# Mutating an antibody Fv against a carrier domain-containing protein

A lone tyrosine stands on a helix of the carrier domain-containing protein from *Orrella dioscoreae*, the target of this antibody Fv. Aliphatic and charged side chains surround it, and the helix runs into a loop bearing a glutamine, so a binder must accommodate both nonpolar surface and hydrogen-bonding groups. All structures here are predicted, and every outcome is computed from them rather than measured.

Target sequence: MPASAADTTTLTSVLQEEIAAALGVPHAALQEPDTRTLRERGLTSLQAIRVQYRVEERSGVQLGLADLLDASDLPALAQRLAGAPTPALPLQE

Starting Fv: VH: QVQLVQSGAEVKKPGASVKVSCKAFGYTFTINAMHWVRQAPGQGLEWVGWINPLLELFRYAQKFQGRVTMTRDTSISTAYMELSRLRSDDTAVYYCARSNPLLGGPFESWGQGTMVTVSS VL: DIQMTQSPSSVSASVGDRVTIACQASQYIRENLNWYQQRPGKAPQLLIYKASSLQSGVPSRFSGSGSGTDFTLTINSLQPEDFATYYCQQNFRSPRTFGGGTKLEIK

The predicted pose of the binder on its target:
Amino acid sequence: MPASAADTTTLTSVLQEEIAAALGVPHAALQEPDTRTLRERGLTSLQAIRVQYRVEERSGVQLGLADLLDASDLPALAQRLAGAPTPALPLQE
Amino acid sequence: QVQLVQSGAEVKKPGASVKVSCKAFGYTFTINAMHWVRQAPGQGLEWVGWINPLLELFRYAQKFQGRVTMTRDTSISTAYMELSRLRSDDTAVYYCARSNPLLGGPFESWGQGTMVTVSS
Amino acid sequence: DIQMTQSPSSVSASVGDRVTIACQASQYIRENLNWYQQRPGKAPQLLIYKASSLQSGVPSRFSGSGSGTDFTLTINSLQPEDFATYYCQQNFRSPRTFGGGTKLEIK
Repeated sequence: MPASAADTTTLTSVLQEEIAAALGVPHAALQEPDTRTLRERGLTSLQAIRVQYRVEERSGVQLGLADLLDASDLPALAQRLAGAPTPALPLQE
Repeated sequence: QVQLVQSGAEVKKPGASVKVSCKAFGYTFTINAMHWVRQAPGQGLEWVGWINPLLELFRYAQKFQGRVTMTRDTSISTAYMELSRLRSDDTAVYYCARSNPLLGGPFESWGQGTMVTVSS
Repeated sequence: DIQMTQSPSSVSASVGDRVTIACQASQYIRENLNWYQQRPGKAPQLLIYKASSLQSGVPSRFSGSGSGTDFTLTINSLQPEDFATYYCQQNFRSPRTFGGGTKLEIK
């Protein structure tokens, strides 16, 4: 699934859904700009592990726990997981 | 320490199924997925898939979709891999291996392997 | 699927030698590369994870380097117990894939 701009958009959505579910917040809250890391937003290590496995089950991409917990920009995280060396903003739909 | 002990060698005919078990010792609450990897005689390693026994999540390599099922029985700390519609090129040693997500997912512990021979 | 290409497929060396084994990924995998040692008739054992981190209990004569697509395992001052087959493995995405292996033989 990953490795292209379309795959990055899909992976961003998967991350937003799974993190929102783990934090118990609306999906829209993960689409807004935020400078805090997910750790700072209250994502615990146990929640991060659950997100890791659910993301891998859905997308096939292994999500690093430190990468997840220290992330503040989910599109950039998705880009790194898709194999791009530099994070990029999501392309328009 | 964690020890993974697998069931004994199996000899099967083409078209049959095999179910290999992997019992974990030293297991407590764990977030570690169990992976299955096979090795045909004289050949390299091939990943089959993973199951997270606590979360009941799994993913299989596309090559095995429709033929492999990974399950577990948490009451006896045992993971299983069942492979159906066996053919001669399924002859291999099948390993279970625990990944460590805190280290980025390497296969930190391995079972001793189970030889599955498929011959007519 | 990410293909992992190991070279050489075999190498002959003497105790005390330095040996270098290369592993190349068909796609960018960051540093998500592990190395395993497999002695004949035994299960593989983890040596190195995340390209360069030594697993607990692994002698310091083993080292790993690389990122992106090109990775190297180096064994300094080869010992008799190091004669085995070595595999690289990516865990960047499913399916996990292994290199073809490098058999290290005594010269």

The prefixes H: and L: mark the binder's heavy and light chains, and residues without a prefix belong to the target. Numbering is sequential along each chain and follows no antibody scheme. Each design is built from, and compared with, the best design so far.

## Design 1: H:W50R and L:N32S

The pair H:W50R and L:N32S is strongly disfavored by the calculation. In the starting Fv, H:W50 of CDR-H2 lies against Y53, E56 and E57 and hydrogen-bonds to E56, while L:N32 of CDR-L1 only grazes Q62.

Arginine might seem a natural partner for the glutamates, but it cannot reproduce the broad, rigid face of an indole ring. Losing that face is a plausible cause, although the variant has no reliable binding geometry and the two mutations cannot be separated.

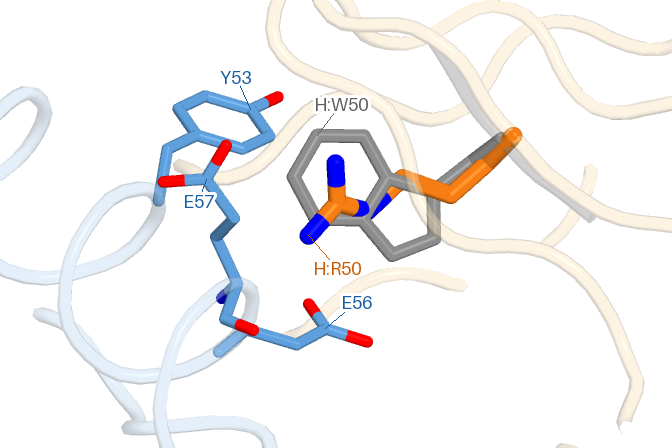
H:W50R is overlaid on the earlier pose beside Y53, E56 and E57, with the old side chain gray, the new one orange and target residues blue. Each close-up shows one of several predicted models, with close polar atoms joined by dashes; the discussion ignores those that don't recur across predictions.

## Design 2: H:I31Y, H:A33E and L:F92V

Together, H:I31Y, H:A33E and L:F92V are predicted to destabilize the complex. In CDR-H1, H:I31 originally rests on L46 and I49, H:A33 rests on Y53, and both hydrogen-bond to Y53 through their backbones. The new tyrosine finds no consistent partner, and the glutamate merely brushes Q52 and Q62.

In CDR-L3, L:V92 keeps the main-chain hydrogen bond with Q62 but gives up the phenylalanine's contact with L81 and G83. The Fv shifts, and H:W50 loses E56 and E57. A disturbed fit along the helix may explain the result.

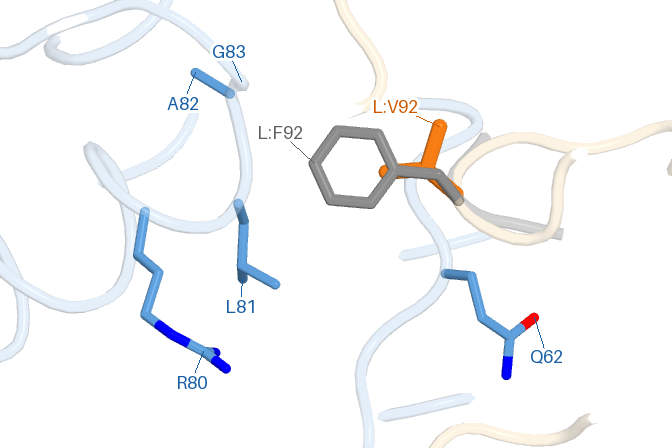
L:F92V is shown with target residues Q62, L81 and G83.

## Design 3: H:P101Y

The calculation heavily disfavors H:P101Y. This CDR-H3 proline makes only glancing contact with Q52, Y53 and L65, yet with tyrosine in its place the Fv cannot be positioned with confidence. Proline is compact and restricts its own backbone, so it may be shaping the loop or occupying a space too small for an aromatic ring.

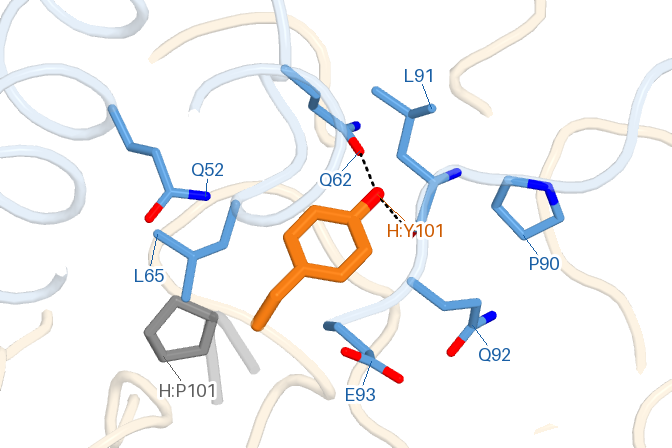
H:P101Y is shown with target residues including Q52, Q62 and L65.

## Design 4: H:L102W

H:L102W, at the next position in CDR-H3, is predicted to destabilize the complex. The leucine scarcely reaches L65, whereas the tryptophan lies against Q52, Q62 and G64. The Fv moves, however: H:I31 loses I49 and H:W50 loses E56, even as H:L55 reaches I49 and H:L103 reaches Y53. The larger side chain appears to gain its contacts at the expense of a better overall fit.

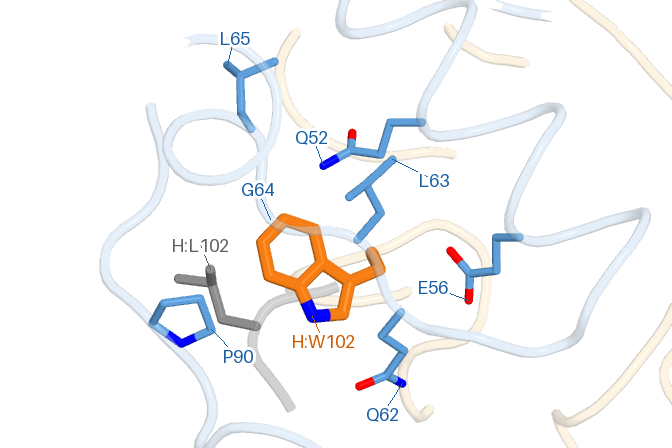
H:L102W is shown near Q52, Q62, G64 and L65, with the old binder overlaid on the new pose.

## Design 5: H:A33F

The single mutation H:A33F is disfavored by the calculation. Alanine sits against Y53 and forms a backbone hydrogen bond to it, but phenylalanine meets Q52 instead. In the shifted complex, H:W50 loses E57, H:L55 loses Y53 and H:L57 loses R54, although other contacts form. A likely reading is that a small residue here lets the heavy chain seat closely around the target's tyrosine.

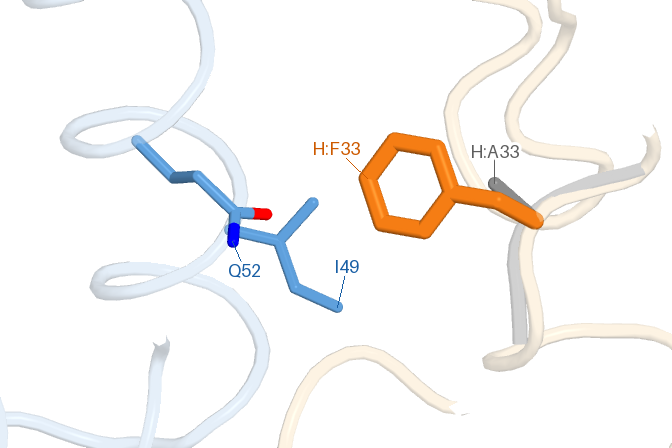
H:A33F is shown near I49 and Q52, with the old binder overlaid on the new pose.

## Design 6: H:A33V, H:F58Y and L:R93N

Combining H:A33V, H:F58Y and L:R93N is predicted to destabilize the complex. The Fv adopts a different pose, in which H:V33 still touches Y53 but lacks the backbone hydrogen bond. H:Y58 loses the faint contact that phenylalanine has with E57. L:R93 lies on V61 and hydrogen-bonds to the backbone of L81 and A82, whereas L:N93 rests against R58.

Every larger replacement for H:A33 thus accompanies a changed pose, though only design 5 isolates that position. The starting Fv remains the best design so far.

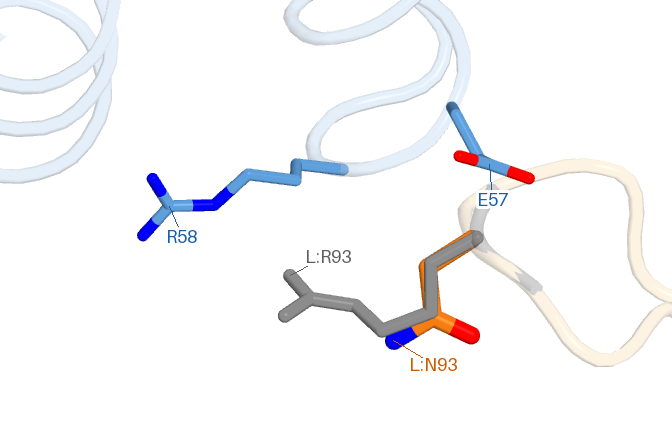
L:R93N is shown near E57 and R58, with the old binder overlaid on the new pose.

## Design 7: H:F58Y, H:G105N and L:R93H

The set H:F58Y, H:G105N and L:R93H is favored by the calculation. H:G105 in CDR-H3 hardly reaches Q62, but asparagine lies against it and hydrogen-bonds to both Q52 and Q62. An amide can donate and accept hydrogen bonds, which makes it a good match for glutamine.

L:H93 retains V61 and the bond to the L81 backbone, and it rests against A82 instead of bonding to it. H:Y58 stays at the fringe of E57. Elsewhere, H:I31 loses I49 and L:S94 loses its bond to E56. The asparagine offers the clearest explanation for the gain, but it is not tested alone. All three mutations are carried forward.

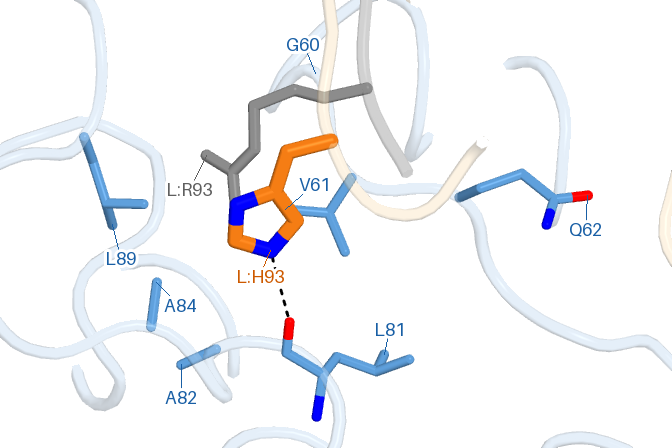
L:R93H is shown with target residues including V61, L81 and A82.

## Design 8: H:P101F

H:P101F is predicted to destabilize the complex greatly. In the best design so far, the proline sits against I49 and L65, and phenylalanine reaches the same residues. The pose nevertheless shifts, separating L:F92 from G83 and breaking the bond from L:H93 to the L81 backbone.

These losses seem modest for so large an effect. Taken with design 3, the result suggests that proline's compactness or rigidity matters more than added nonpolar surface.

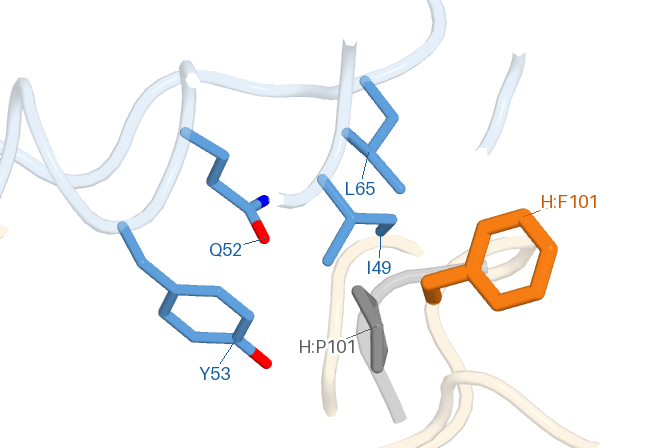
H:P101F is shown among I49, Q52, Y53 and L65 of the target.

## Design 9: L:P95Y

In CDR-L3, L:P95Y is strongly disfavored by the calculation. Neither residue makes a lasting contact with the target. Although neighboring L:S94 gains contact with E56, H:R59 loses G60, and the hydrogen bonds from H:N105 to Q62 and from L:H93 to L81 disappear. The effect is presumably indirect, with proline supporting a loop shape on which other contacts depend.

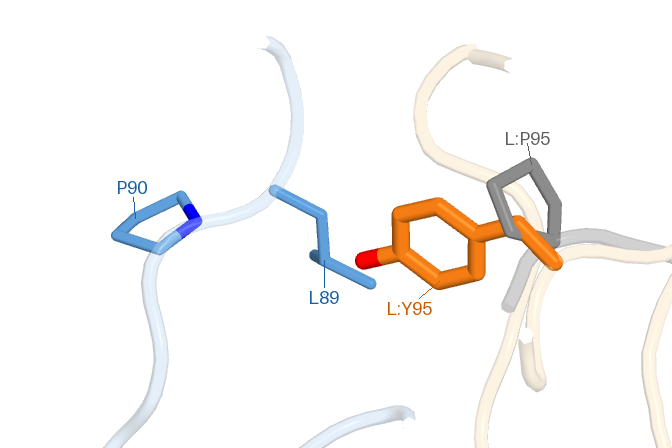
L:P95Y is shown with target residues L89 and P90.

## Design 10: H:Y58F, H:L102K and L:N91F

A large destabilization is predicted for H:Y58F, H:L102K and L:N91F together. Beforehand, H:Y58 and H:L102 lightly touch E57 and L65, respectively, and the backbone of L:N91 hydrogen-bonds to Q62. The variant yields no trustworthy pose. A charge near nonpolar L65 or a rigid ring near Q62 could be responsible, but the contacts cannot settle the matter.

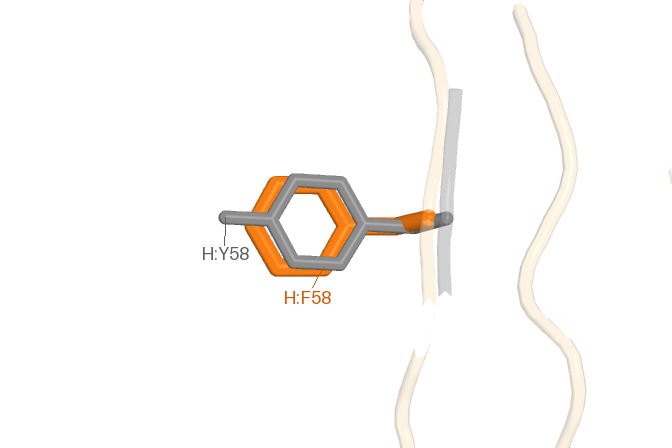
H:Y58F is overlaid on the earlier pose, with no target residue close enough to be drawn.

## Design 11: L:N91R

L:N91R leaves the predicted stability essentially unchanged. The asparagine's backbone hydrogen bond to Q62 gives way to a marginal contact between arginine and the same residue. That bond may be dispensable because other binder residues also hold Q62. The mutation is not carried forward.

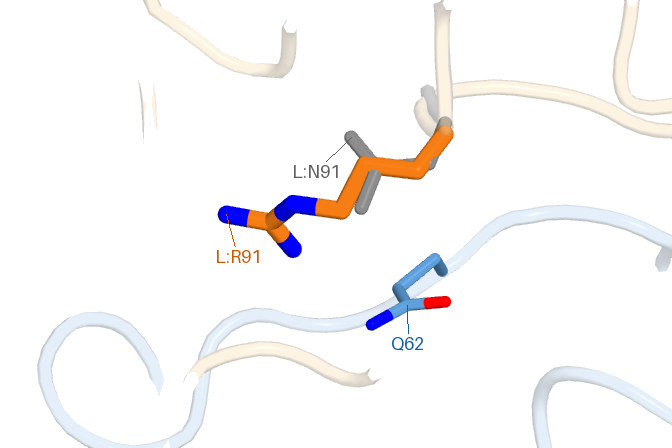
L:N91R is shown beside the target's Q62.

## Design 12: H:P101F, H:G104H and H:N105F

The calculation strongly disfavors the CDR-H3 combination H:P101F, H:G104H and H:N105F. Before mutation, H:P101 contacts I49 and L65, the H:G104 backbone bonds to Q62, and H:N105 bridges Q52 and Q62. Afterward, no dependable pose emerges.

Bulky rings now occupy a closely fitted loop, and the asparagine's amide is gone. H:P101F is already very costly alone, however, so this design says little about the other two mutations.

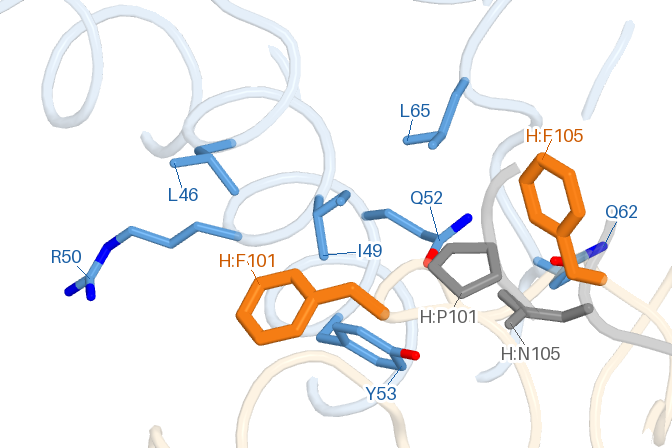
H:P101F and H:N105F are overlaid on the earlier pose near I49, Q52, Y53, Q62 and L65.

## Design 13: H:L55M and L:H93E

Pairing H:L55M with L:H93E is predicted to destabilize the complex severely. H:L55 in CDR-H2 lies across R50 and Y53, while L:H93 contacts V61 and A82 and bonds to the L81 backbone. The variant's placement is too uncertain to reveal new contacts.

Methionine is more flexible than leucine, and a charged glutamate cannot donate a hydrogen bond to a backbone carbonyl. Either difference might contribute.

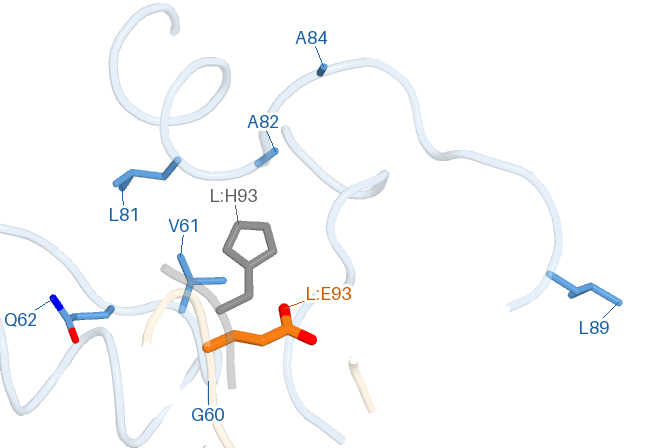
L:H93E is shown with target residues including V61, L81 and A82.

## Design 14: L:N32Y and L:F92L

The light-chain pair L:N32Y and L:F92L is predicted to stabilize the complex. Where L:N32 only skims Q62, tyrosine settles against it, plausibly because a flat ring makes a good surface for a glutamine side chain. L:L92 gives up contact with L81, A82 and G83 but preserves the main-chain bond with Q62.

H:I31 regains I49, while H:W50 loses its bond to E56, H:N52 draws away from Y53 and L:Y28 leaves G83. Enclosing Q62 may be worth more than touching the stretch around G83, although neither mutation is isolated. Both are carried forward.

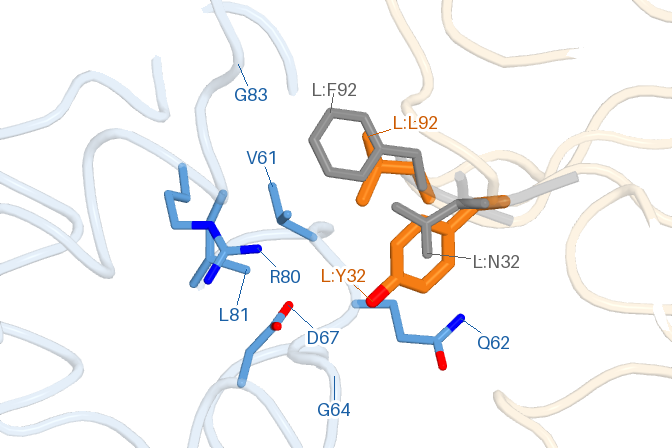
L:F92L and L:N32Y are shown with target residues including V61, Q62, L81 and G83.

## Design 15: H:N52F

H:N52F in CDR-H2 is favored by the calculation. The asparagine makes only slight contact with Y53, whereas phenylalanine rests against both I49 and Y53. A nonpolar ring probably suits this aliphatic and aromatic patch better than a short polar amide does.

The neighbors adjust: H:L54 meets R50, H:L55 moves from Y53 to R54, and H:R59 bonds to the E56 backbone. H:I31 loses I49 and H:A33 loses its backbone bond to Y53, so neither contact appears essential. The mutation joins the best design so far.

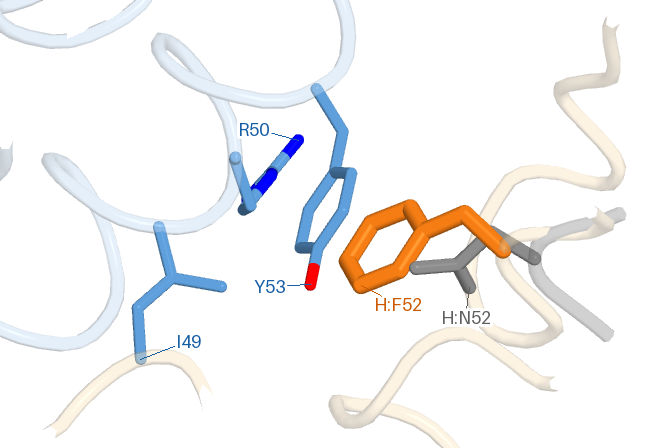
H:N52F is shown beside I49, R50 and Y53 of the target.

## Design 16: H:Y58W, H:S99K and L:S94D

Introduced together, H:Y58W, H:S99K and L:S94D are strongly disfavored by the calculation. H:W58, like the tyrosine, only grazes E57. H:S99 hardly touches Y53, whereas lysine lies against it and forms a salt bridge with E56. L:D94 keeps the serine's contacts with G60 and adds a bond to Q62, but it replaces a hydrogen bond to E56 with a negative charge close to that glutamate.

H:G104 also loses its bond to Q62, and H:P101 loses I49. Charge repulsion and a disturbed CDR-H3 may outweigh the new contacts. None of these mutations is kept.

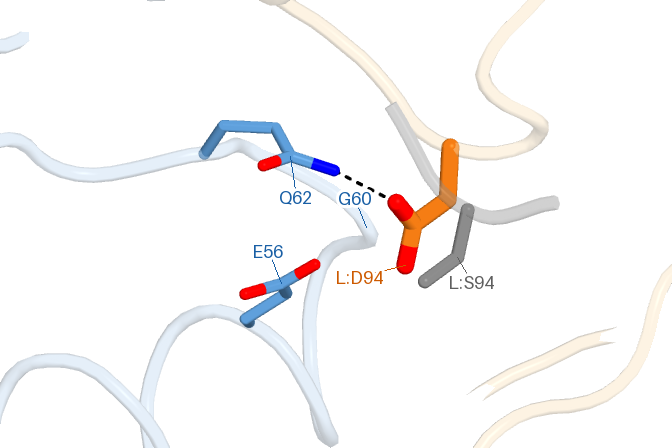
L:S94D is shown with target residues E56, G60 and Q62.

## The resulting Fv

Design 15 is the best overall, and the calculation strongly favors it over the starting Fv. It carries H:N52F, H:F58Y, H:G105N, L:N32Y, L:F92L and L:R93H.

Final sequence: VH: QVQLVQSGAEVKKPGASVKVSCKAFGYTFTINAMHWVRQAPGQGLEWVGWIFPLLELYRYAQKFQGRVTMTRDTSISTAYMELSRLRSDDTAVYYCARSNPLLGNPFESWGQGTMVTVSS VL: DIQMTQSPSSVSASVGDRVTIACQASQYIREYLNWYQQRPGKAPQLLIYKASSLQSGVPSRFSGSGSGTDFTLTINSLQPEDFATYYCQQNLHSPRTFGGGTKLEIK

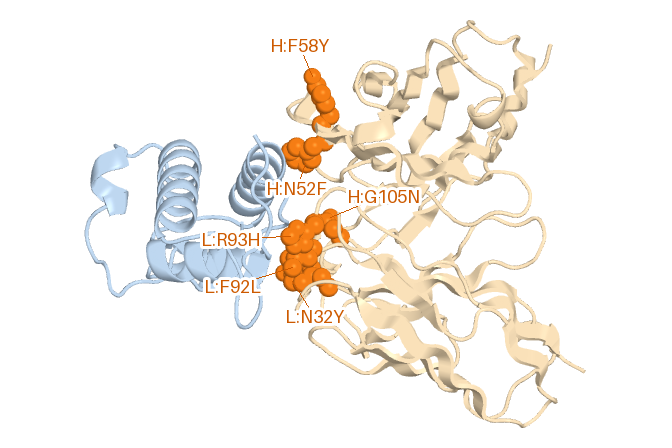
The whole final complex is shown with the target pale blue, the binder pale orange and the side chains that differ from the start as orange spheres.

## What this target wants from a binder

Along the helix, the predictions favor aromatic and aliphatic side chains around Y53. H:W50, H:F52 and H:L57 contact the tyrosine, with small H:A33 beside them, while H:I31, H:L54 and H:L55 cover L46, R50 and R54. Phenylalanine at H:52 has the most direct support, because it is favored as a single mutation.

Around Q62, they favor hydrogen bonds combined with close packing. The amide of H:N105 and the ring of L:Y32, each introduced alongside other mutations, meet a glutamine that also bonds to the backbones of H:G104, L:N91 and L:L92. Acidic E56 is matched by neutral L:S94 and positive L:R96, while L:R30 pairs with D67 and H:R59 bonds to the helix backbone.

The calculations argue against aromatic replacements for H:P101 and L:P95, and against extra bulk at H:A33 or H:L102. Less certainly, since the evidence comes from combined mutations, they discourage replacing H:W50 or placing acidic residues at L:93 and L:94. Overall, they favor side chains that fill out the surfaces around Y53 and Q62 while leaving the Fv seated in the same pose.